Mutating a minibinder against N-(5'-phosphoribosyl)anthranilate isomerase

The target is N-(5'-phosphoribosyl)anthranilate isomerase from Alphaproteobacteria.

Target sequence: MSLEVKICGINSIKAAQAAKIADFVGFVFYPRSPRYINGKKAQELSTYLPKSIKKVGIFVEEEDDKISEILSLVKLDYLQFHGEESPDRIDQVRKKFKLPVIKAIKVEKEKDLEAAYPYYQCANMLLFDTKPPKGLKNLLPGGNAISFDWSILAKKGFPISWVLSGGLRAENIKKAVAISGAKIIDVSSGVEGSLGKKSSKLIRKFLEISKKIN

Starting binder sequence: MKTPEEVRAEIRAKPEEYKNLSTNHFMELMLAFFIKLLKEYPDNPEVLKEIEETAEEIYSEMERDGRGI

The two are predicted to dock like this:
């Protein structure tokens, strides 16, 4: 019924405090990310969040031993995989750690949705990481500014829950939700003042607008 | 008019210039810069090829560096 909101890349106490009315927060455990934190930091940040908020750990092609280490330090409610993890790997991780799994699927165009098919039976949710088309040919004189076409996701009847992610910010949430039909949205860079640095003001604005959407 | 090598050097300076911007703002400024270059060299296939190749390199580096995660 009401829109659920995920604030991803929480890496400071101020960001955690600003995100307290979100439905999910994300901790990035991928060292190459500018948003990376270790398990000890995630444990600390968790103490500033309401107990009801769902905590999502984000991994990219990570090994079991490292995932186990993170789980020994911080209570996570979901594991999110944002790399090229196979359906078999997703099924294995879900069964081993007994936590629900989110699989990120990169989407530029409608055909990219086919990459989700193998995950329907092994992931608990999908996250569509939407990208504007990158081809430079679309930018030649007479070309249009390129943004993701949210109608690609509309009325597809996906058999499991899905999260709309990619390029969201306060100014486009209403349109993105209305066009895509998303019931869960995710934001990361759209609430940053600079790379990897969350802005409490932008987080609060994003949540204020999102929580008013029916 | 700039050579392909000079255009490549201009493009390569932008990720460093923009390195601290949020990913959304970085992409917006990079896109605006590519559009500007395409308008400056509409009929120069060697320069256009260099722009495209360098853009692909930058997008690949962003993905490898986890900038979107």
């Amino acid at each position: 019924m009401s829109l659920e909101v995920k604030i991803c890349g929480i890496n400071s106490i101020k960001a955690a405090q600003a995100a307290k009315i979100a439905d999910f927060v994300g901790f990035v455990f991928y060292p190459r990310s500018p948003r990376y934190i270790n398990g000890k930091k995630a444990q600390e940040l968790s103490t500033y969040l309401p107990k009801s908020i769902k905590k999502v750990g984000i991994f990219v092609e990570e090994e079991d031993d490292k995932i186990s280490e993170i789980l020994s330090l911080v209570k996570l409610d979901y594991l999110q995989f944002h790399g090229e993890e196979s359906p078999d790997r997703i099924d294995q991780v879900r069964k081993k750690f007994k936590l629900p799994v989110i699989k990120a699927i990169k989407v530029e165009k409608e055909k990219d949705l086919e990459a989700a098919y193998p995950y329907y039976q092994c992931a608990n949710m999908l996250l569509f990481d939407t990208k504007p088309p990158k081809g430079l040919k679309n930018l030649l004189p007479g070309g249009n500014a390129i943004s993701f076409d949210w109608s690609i996701l509309a009325k597809k009847g996906f058999p499991i829950s899905w999260v709309l992610s990619g390029g969201l910010r306060a100014e486009n949430i209403k349109k993105a939700v209305a066009i895509s039909g998303a019931k869960i949205i995710d934001v990361s860079s759209g609430v940053e003042g600079s790379l990897g640095k969350k802005s409490s003001k932008l987080i609060r604005k994003f949540l204020e607008i999102s929580k008013k959407i029916n | 008019m700039k050579t392909p090598e000079e255009v490549r050097a201009e493009i390569r300076a932008k990720p460093e210039e923009y390195k601290n911007l949020s990913t959304n703002h970085f992409m917006e400024l990079m896109l605006a810069f590519f559009i500007k270059l395409l308008k400056e060299y509409p009929d120069n296939p060697e320069v256009l090829k260099e722009i495209e190749e360098t853009a692909e390199e930058i997008y690949s580096e962003m993905e490898r560096d986890g900038r979107g995660i």

Every structure and binding effect described here is a computational prediction, not a measurement.

Trial 1. Should G68->F be considered a predicted gain-of-binding variant? Result: Yes, it is predicted to gain a great deal. In the binder's C-terminal loop, G68 only grazes target R35. The phenylalanine brushes R35 and K131, and the neighboring binder residue I69 gains packing against target V60. The ring's slight contacts hardly explain so large an effect, but replacing a flexible glycine may steady the tail and seat I69 better. This variant becomes the incumbent.

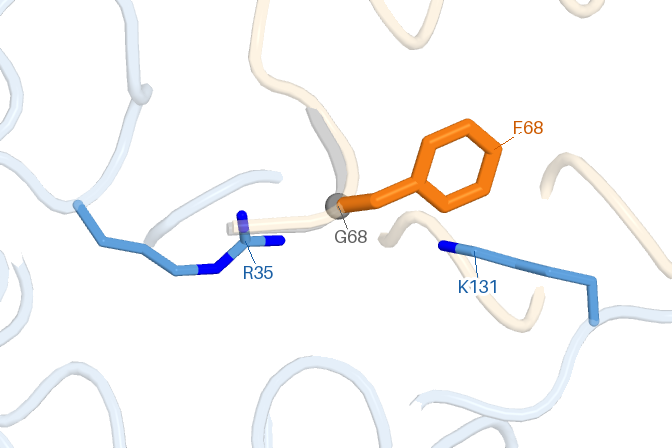
G68->F beside target R35 and K131, with the old side chain gray, the new one orange and target residues blue. Only one of the repeated predictions is pictured each time, with dashes for its possible hydrogen bonds; the text counts only contacts that most of the models share.

Trial 2. Say we engineer T23->G into the incumbent. Is the prediction a gain, a loss, or no real change in binding? Result: A large loss. T23, in the binder's second helix, hydrogen-bonds to target R35. Glycine gives up that bond and merely skims target S189, against which binder N24 stops packing. A new salt bridge from binder D65 to target R32 does not compensate. The missing hydroxyl probably matters, and glycine may also loosen the helix.

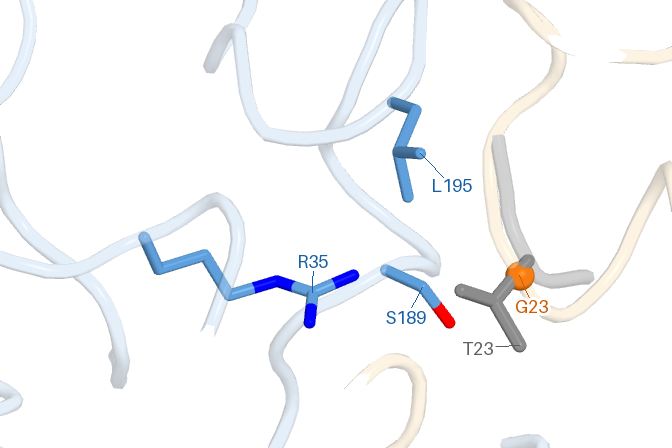
T23->G with target R35, S189 and L195.

Trial 3. Is predicted binding lower or higher after L31->F and L48->V together? Result: Neither; it is essentially the same. In the second helix, L31 packs against target I146, and phenylalanine keeps that contact while reaching P132. In the third helix, the shorter valine at 48 retains little of leucine's packing on target L136. Binder K39 also picks up target P141. These hydrophobic gains and losses may cancel, or each may matter little. Neither mutation is kept.

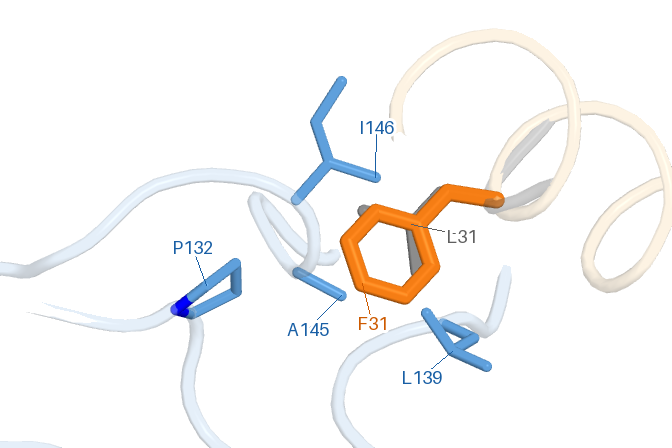
L31->F with target P132, L139, A145 and I146.

Trial 4. Rate N24->K for predicted binding: helps, hurts, or neutral? Result: Hurts. N24, in the second helix, rests against target S189 and hydrogen-bonds to it through both backbone and side chain. Lysine abandons S189 and lies against target R169, placing like charges together, while binder E28 loses its salt bridge to that arginine. Binder L21 gains a backbone hydrogen bond to target L195, but a long, positive side chain seems poorly suited to position 24.

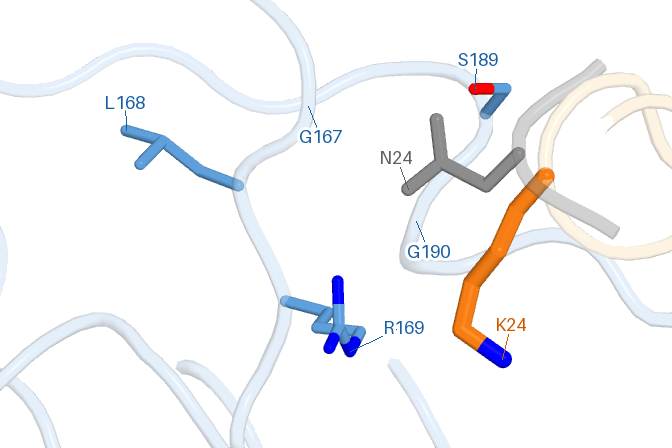
N24->K with target G167, L168, R169, S189 and G190.

Trial 5. Does pairing N24->D with L48->Q make a predicted gain-of-binding variant? Result: No, it is predicted to lose binding. Aspartate keeps the side-chain hydrogen bond to target S189, but not the backbone bond or the packing. The polar glutamine at 48 lets go of target L136. Binder I69 also slips off target V60, although L21 again bonds to the backbone of target L195. Either mutation, or their combination, could be responsible, and the incumbent stands.

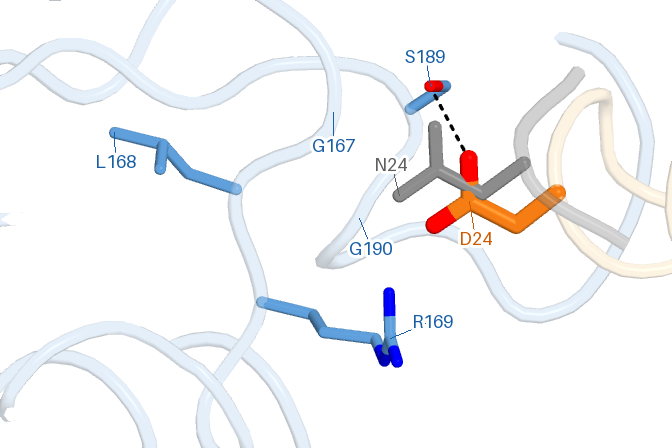
N24->D with target G167, L168, R169, S189 and G190.

Trial 6. Suppose we introduce M27->L and I69->L. Should we expect a gain, a loss, or no real change in binding? Result: A loss. M27, in the second helix, has only a faint contact with target P132, and leucine has no lasting one. I69, the binder's last residue, packs against target Y30, V60 and H82 while its backbone hydrogen-bonds to S33 and R35. Leucine keeps Y30 and H82 but loses V60 and those bonds, and the salt bridge from binder E28 to target R169 disappears. The site may prefer isoleucine's branching, though M27->L could share the blame.

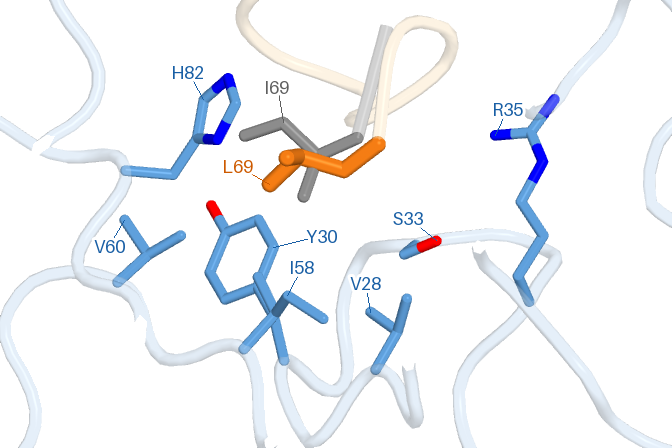
I69->L with target V28, Y30, S33, R35, I58, V60 and H82.

Trial 7. Is modelled binding lower or higher after L31->F and G66->T? Result: Much lower. In the incumbent, L31 packs on target I146, and G66, in the C-terminal loop, lies lightly along target Y30 and the stretch from R32 to R35. The variant cannot be placed reliably on the target, so its contacts are unknown. Since L31->F was tolerated in trial 3, suspicion falls on G66->T: a branched side chain may crowd this spot or prevent a backbone turn that glycine allows.

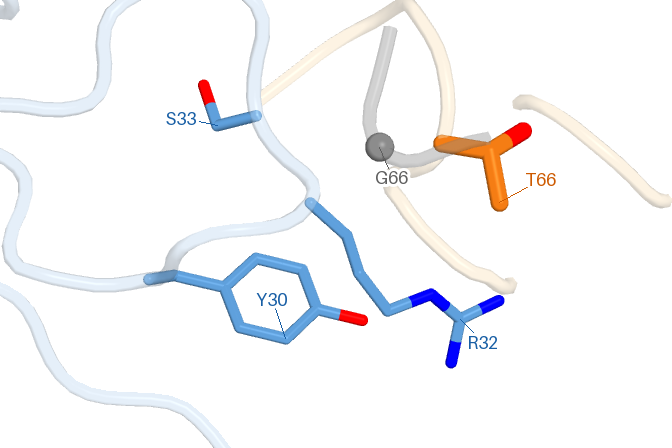
G66->T with target Y30, R32 and S33.

Trial 8. Rate L21->M with D65->S: is the pair predicted to help, hurt, or be neutral? Result: It hurts. In the loop before the second helix, leucine and methionine alike only graze target S194 and L195. Late in the third helix, D65 brushes target R32 and P34, while serine brushes R32 and S33. These small differences explain little. The cost may be indirect, since binder E28 parts from target R169 and binder I69 from target V60.

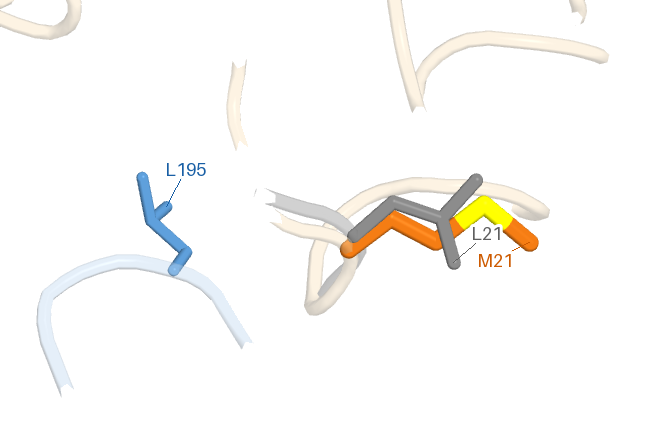
L21->M beside target L195.

Trial 9. Should L21->F with I69->S count as a predicted gain of binding? Result: No, the predicted loss is large. No trustworthy bound arrangement emerges to compare with the incumbent, where L21 has just a light touch on target S194 and L195 and I69 nestles against target Y30, V60 and H82. A small, polar serine would plausibly leave that largely hydrophobic site unfilled, but the bulkier ring at 21 may contribute too.

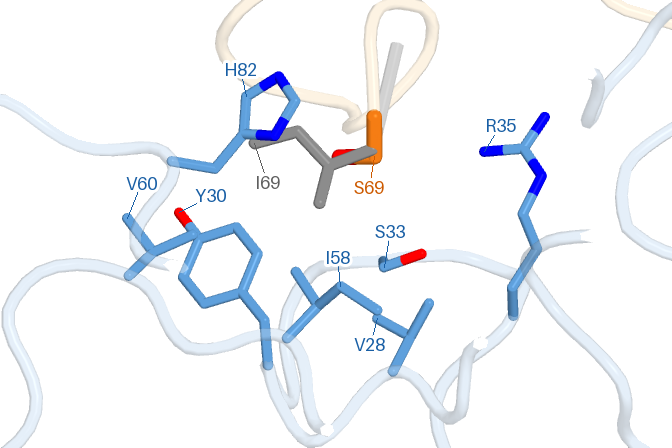
I69->S, laid onto the incumbent's pose, with target V28, Y30, S33, R35, I58, V60 and H82.

Trial 10. Say we build in L38->W and I69->Y. Gain, loss, or no real change in computed binding? Result: A large loss. In the second helix, tryptophan trades L38's packing on target L136 and L139 for L140. Tyrosine at 69 keeps the backbone bonds to target S33 and R35 and the contact with H82, but loses Y30 and V60. Binder F34 gains target L136, yet T23 loses its bond to target R35 and N24 its packing on target S189. One or both aromatic side chains may be too bulky, shifting the binder as a whole.

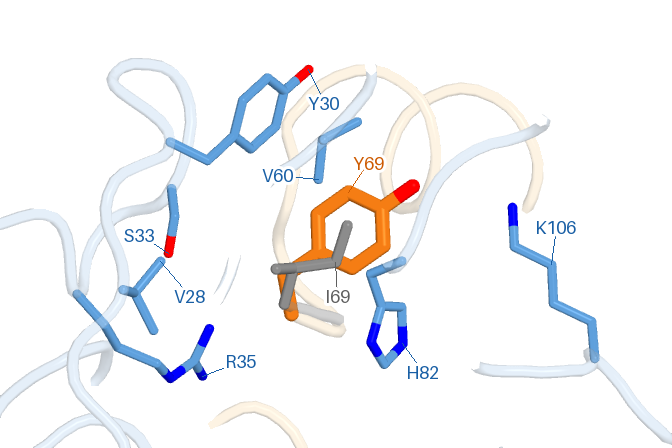
I69->Y with target V28, Y30, S33, R35, V60, H82 and K106.

Trial 11. Is binding expected to be lower or higher after S22->N and N24->S? Result: Lower. Just before the second helix, asparagine keeps S22's packing on target E192 and S194 and adds a hydrogen bond to the E192 backbone. Serine at 24, however, loses target S189 and only brushes R169. Binder T23, E28 and I69 also part from target R35, R169 and V60, respectively, while D65 gains a salt bridge to target R32. Serine may be too short to hold S189, though the two mutations are not tested separately.

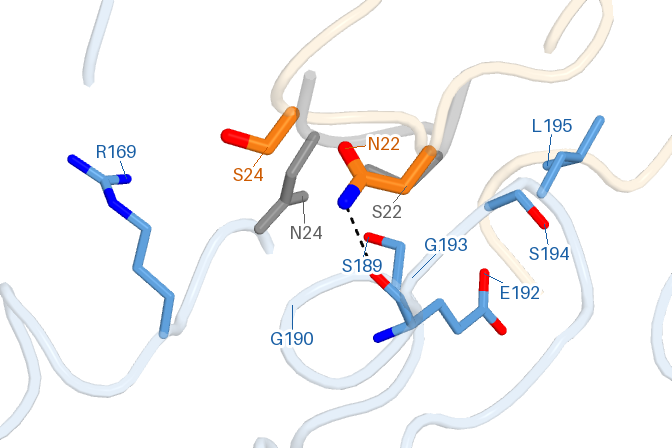
S22->N and N24->S with target R169, S189, G190, E192, G193, S194 and L195.

Trial 12. How does N20->D rate for predicted binding: helpful, harmful, or neutral? Result: Neutral. This loop residue hydrogen-bonds to target L195, backbone to backbone, both before and after. That bond needs no particular side chain, which probably explains why a similarly sized replacement makes so little difference. The incumbent keeps N20.

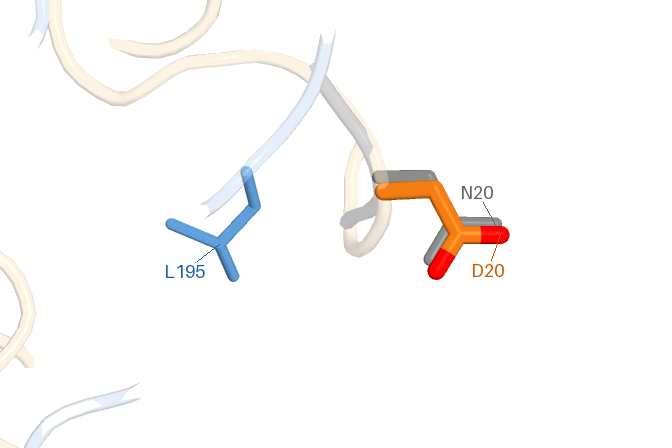
N20->D beside target L195.

Trial 13. Should E28->L be considered a predicted gain-of-binding variant? Result: No, it is predicted to lose heavily. E28, in the second helix, forms a salt bridge with target R169. Leucine cannot pair with that charge and finds no stable contact in its place, and binder I69 loses target V60 as well. This single mutation suggests that the acid opposite R169 is valuable.

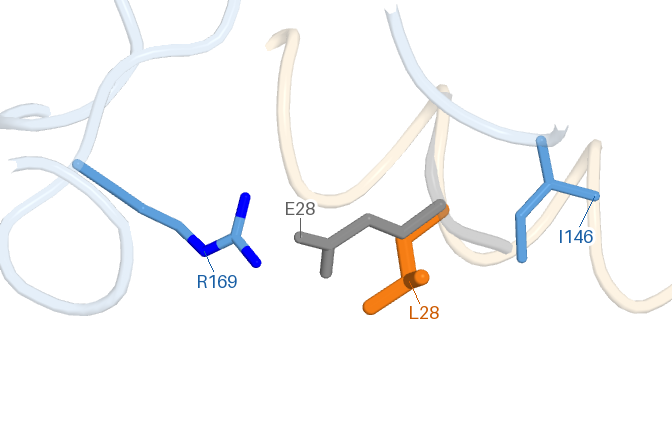
E28->L with target I146 and R169.

Trial 14. Say we combine N24->D with Y59->F. Is the prediction a gain, a loss, or no real change in binding? Result: A gain. This time aspartate keeps both kinds of hydrogen bond to target S189, and its packing moves to I146. In the third helix, Y59 packs on target K134, whereas phenylalanine settles against P133, G135, L136 and L139. Binder F34 and A55 also gain target L136, and T23 adds a backbone bond to target S189, though S22 stops packing on target E192. Removing the hydroxyl plausibly lets the ring sit in a more hydrophobic spot. N24->D appeared in a losing pair in trial 5, which hints that Y59->F matters here, but neither is isolated. Both enter the new incumbent.

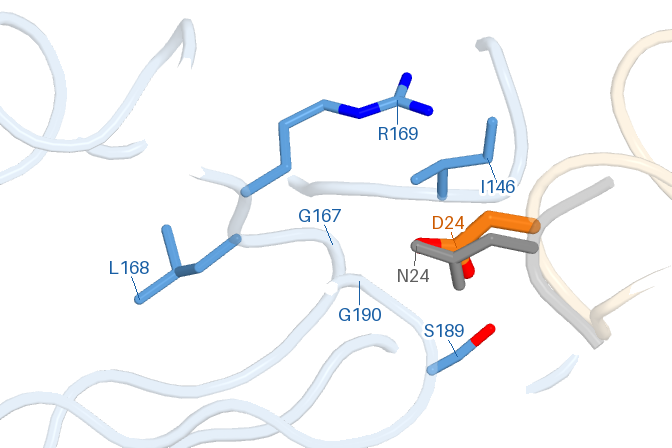
N24->D with target I146, G167, L168, R169, S189 and G190.

Trial 15. Is predicted binding lower or higher after L48->Q and E56->K? Result: Higher. Both lie in the third helix. In this incumbent L48 is already out of regular contact with the target, as is the glutamine, so there is no L136 packing to forfeit as there was in trial 5. Position 56 only grazes target K134 and G135 with either charge. The mutated residues' contacts do not explain the gain, which may be indirect: binder M27 now packs against target P133, A145 and I146. Both mutations are kept.

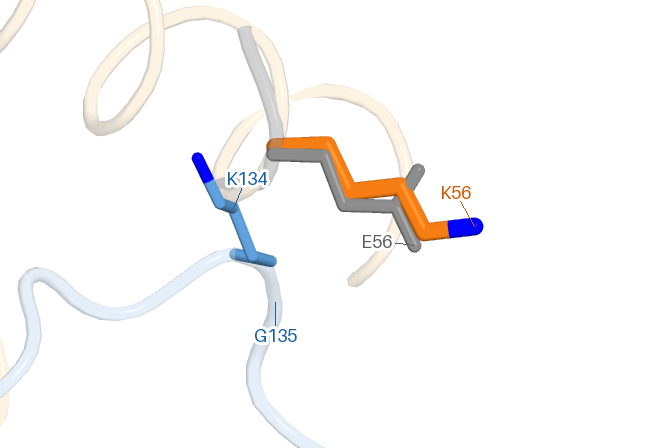
E56->K beside target K134 and G135.

The best design overall carries N24->D, L48->Q, E56->K, Y59->F and G68->F. It is predicted to bind far better than the start, with a confidently modelled interface.

Final binder sequence: MKTPEEVRAEIRAKPEEYKNLSTDHFMELMLAFFIKLLKEYPDNPEVQKEIEETAKEIFSEMERDGRFI

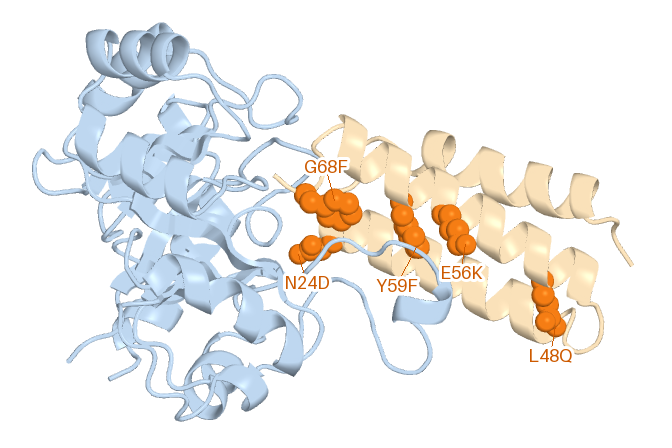
The final complex, with the target pale blue, the binder pale orange and side chains that differ from the start as orange spheres.

What does this target want from a binder? The predictions favor a well-seated C-terminal tail. Binder I69 packs against target Y30, V60 and H82, while the backbones of R64, R67 and I69 hydrogen-bond to the target's R32 to R35 loop. Phenylalanine suits position 68, where it finally rests on target P132 and P133, and glycine is the safer choice at 66.

They also favor polar anchors early in the second helix: threonine at 23 for target R35, and asparagine or aspartate at 24 for target S189. Glutamate at 28 is worth keeping, although its salt bridge to target R169 is not among the final model's contacts. Binder N20 holds target L195 through its backbone and tolerates aspartate.

Hydrophobic binder residues M27, L31, F34, I35, A55 and F59 cover the target's stretch from P133 to I146, particularly L136 and L139. At its edges, binder E52 hydrogen-bonds to the backbone of target L136 and K137, and E63 pairs with target K134.

The predictions argue against glycine at 23, lysine at 24 and leucine at 28. With less certainty, because these came in pairs, they also disfavor serine at 24, tryptophan at 38, threonine at 66, and leucine, serine or tyrosine at 69.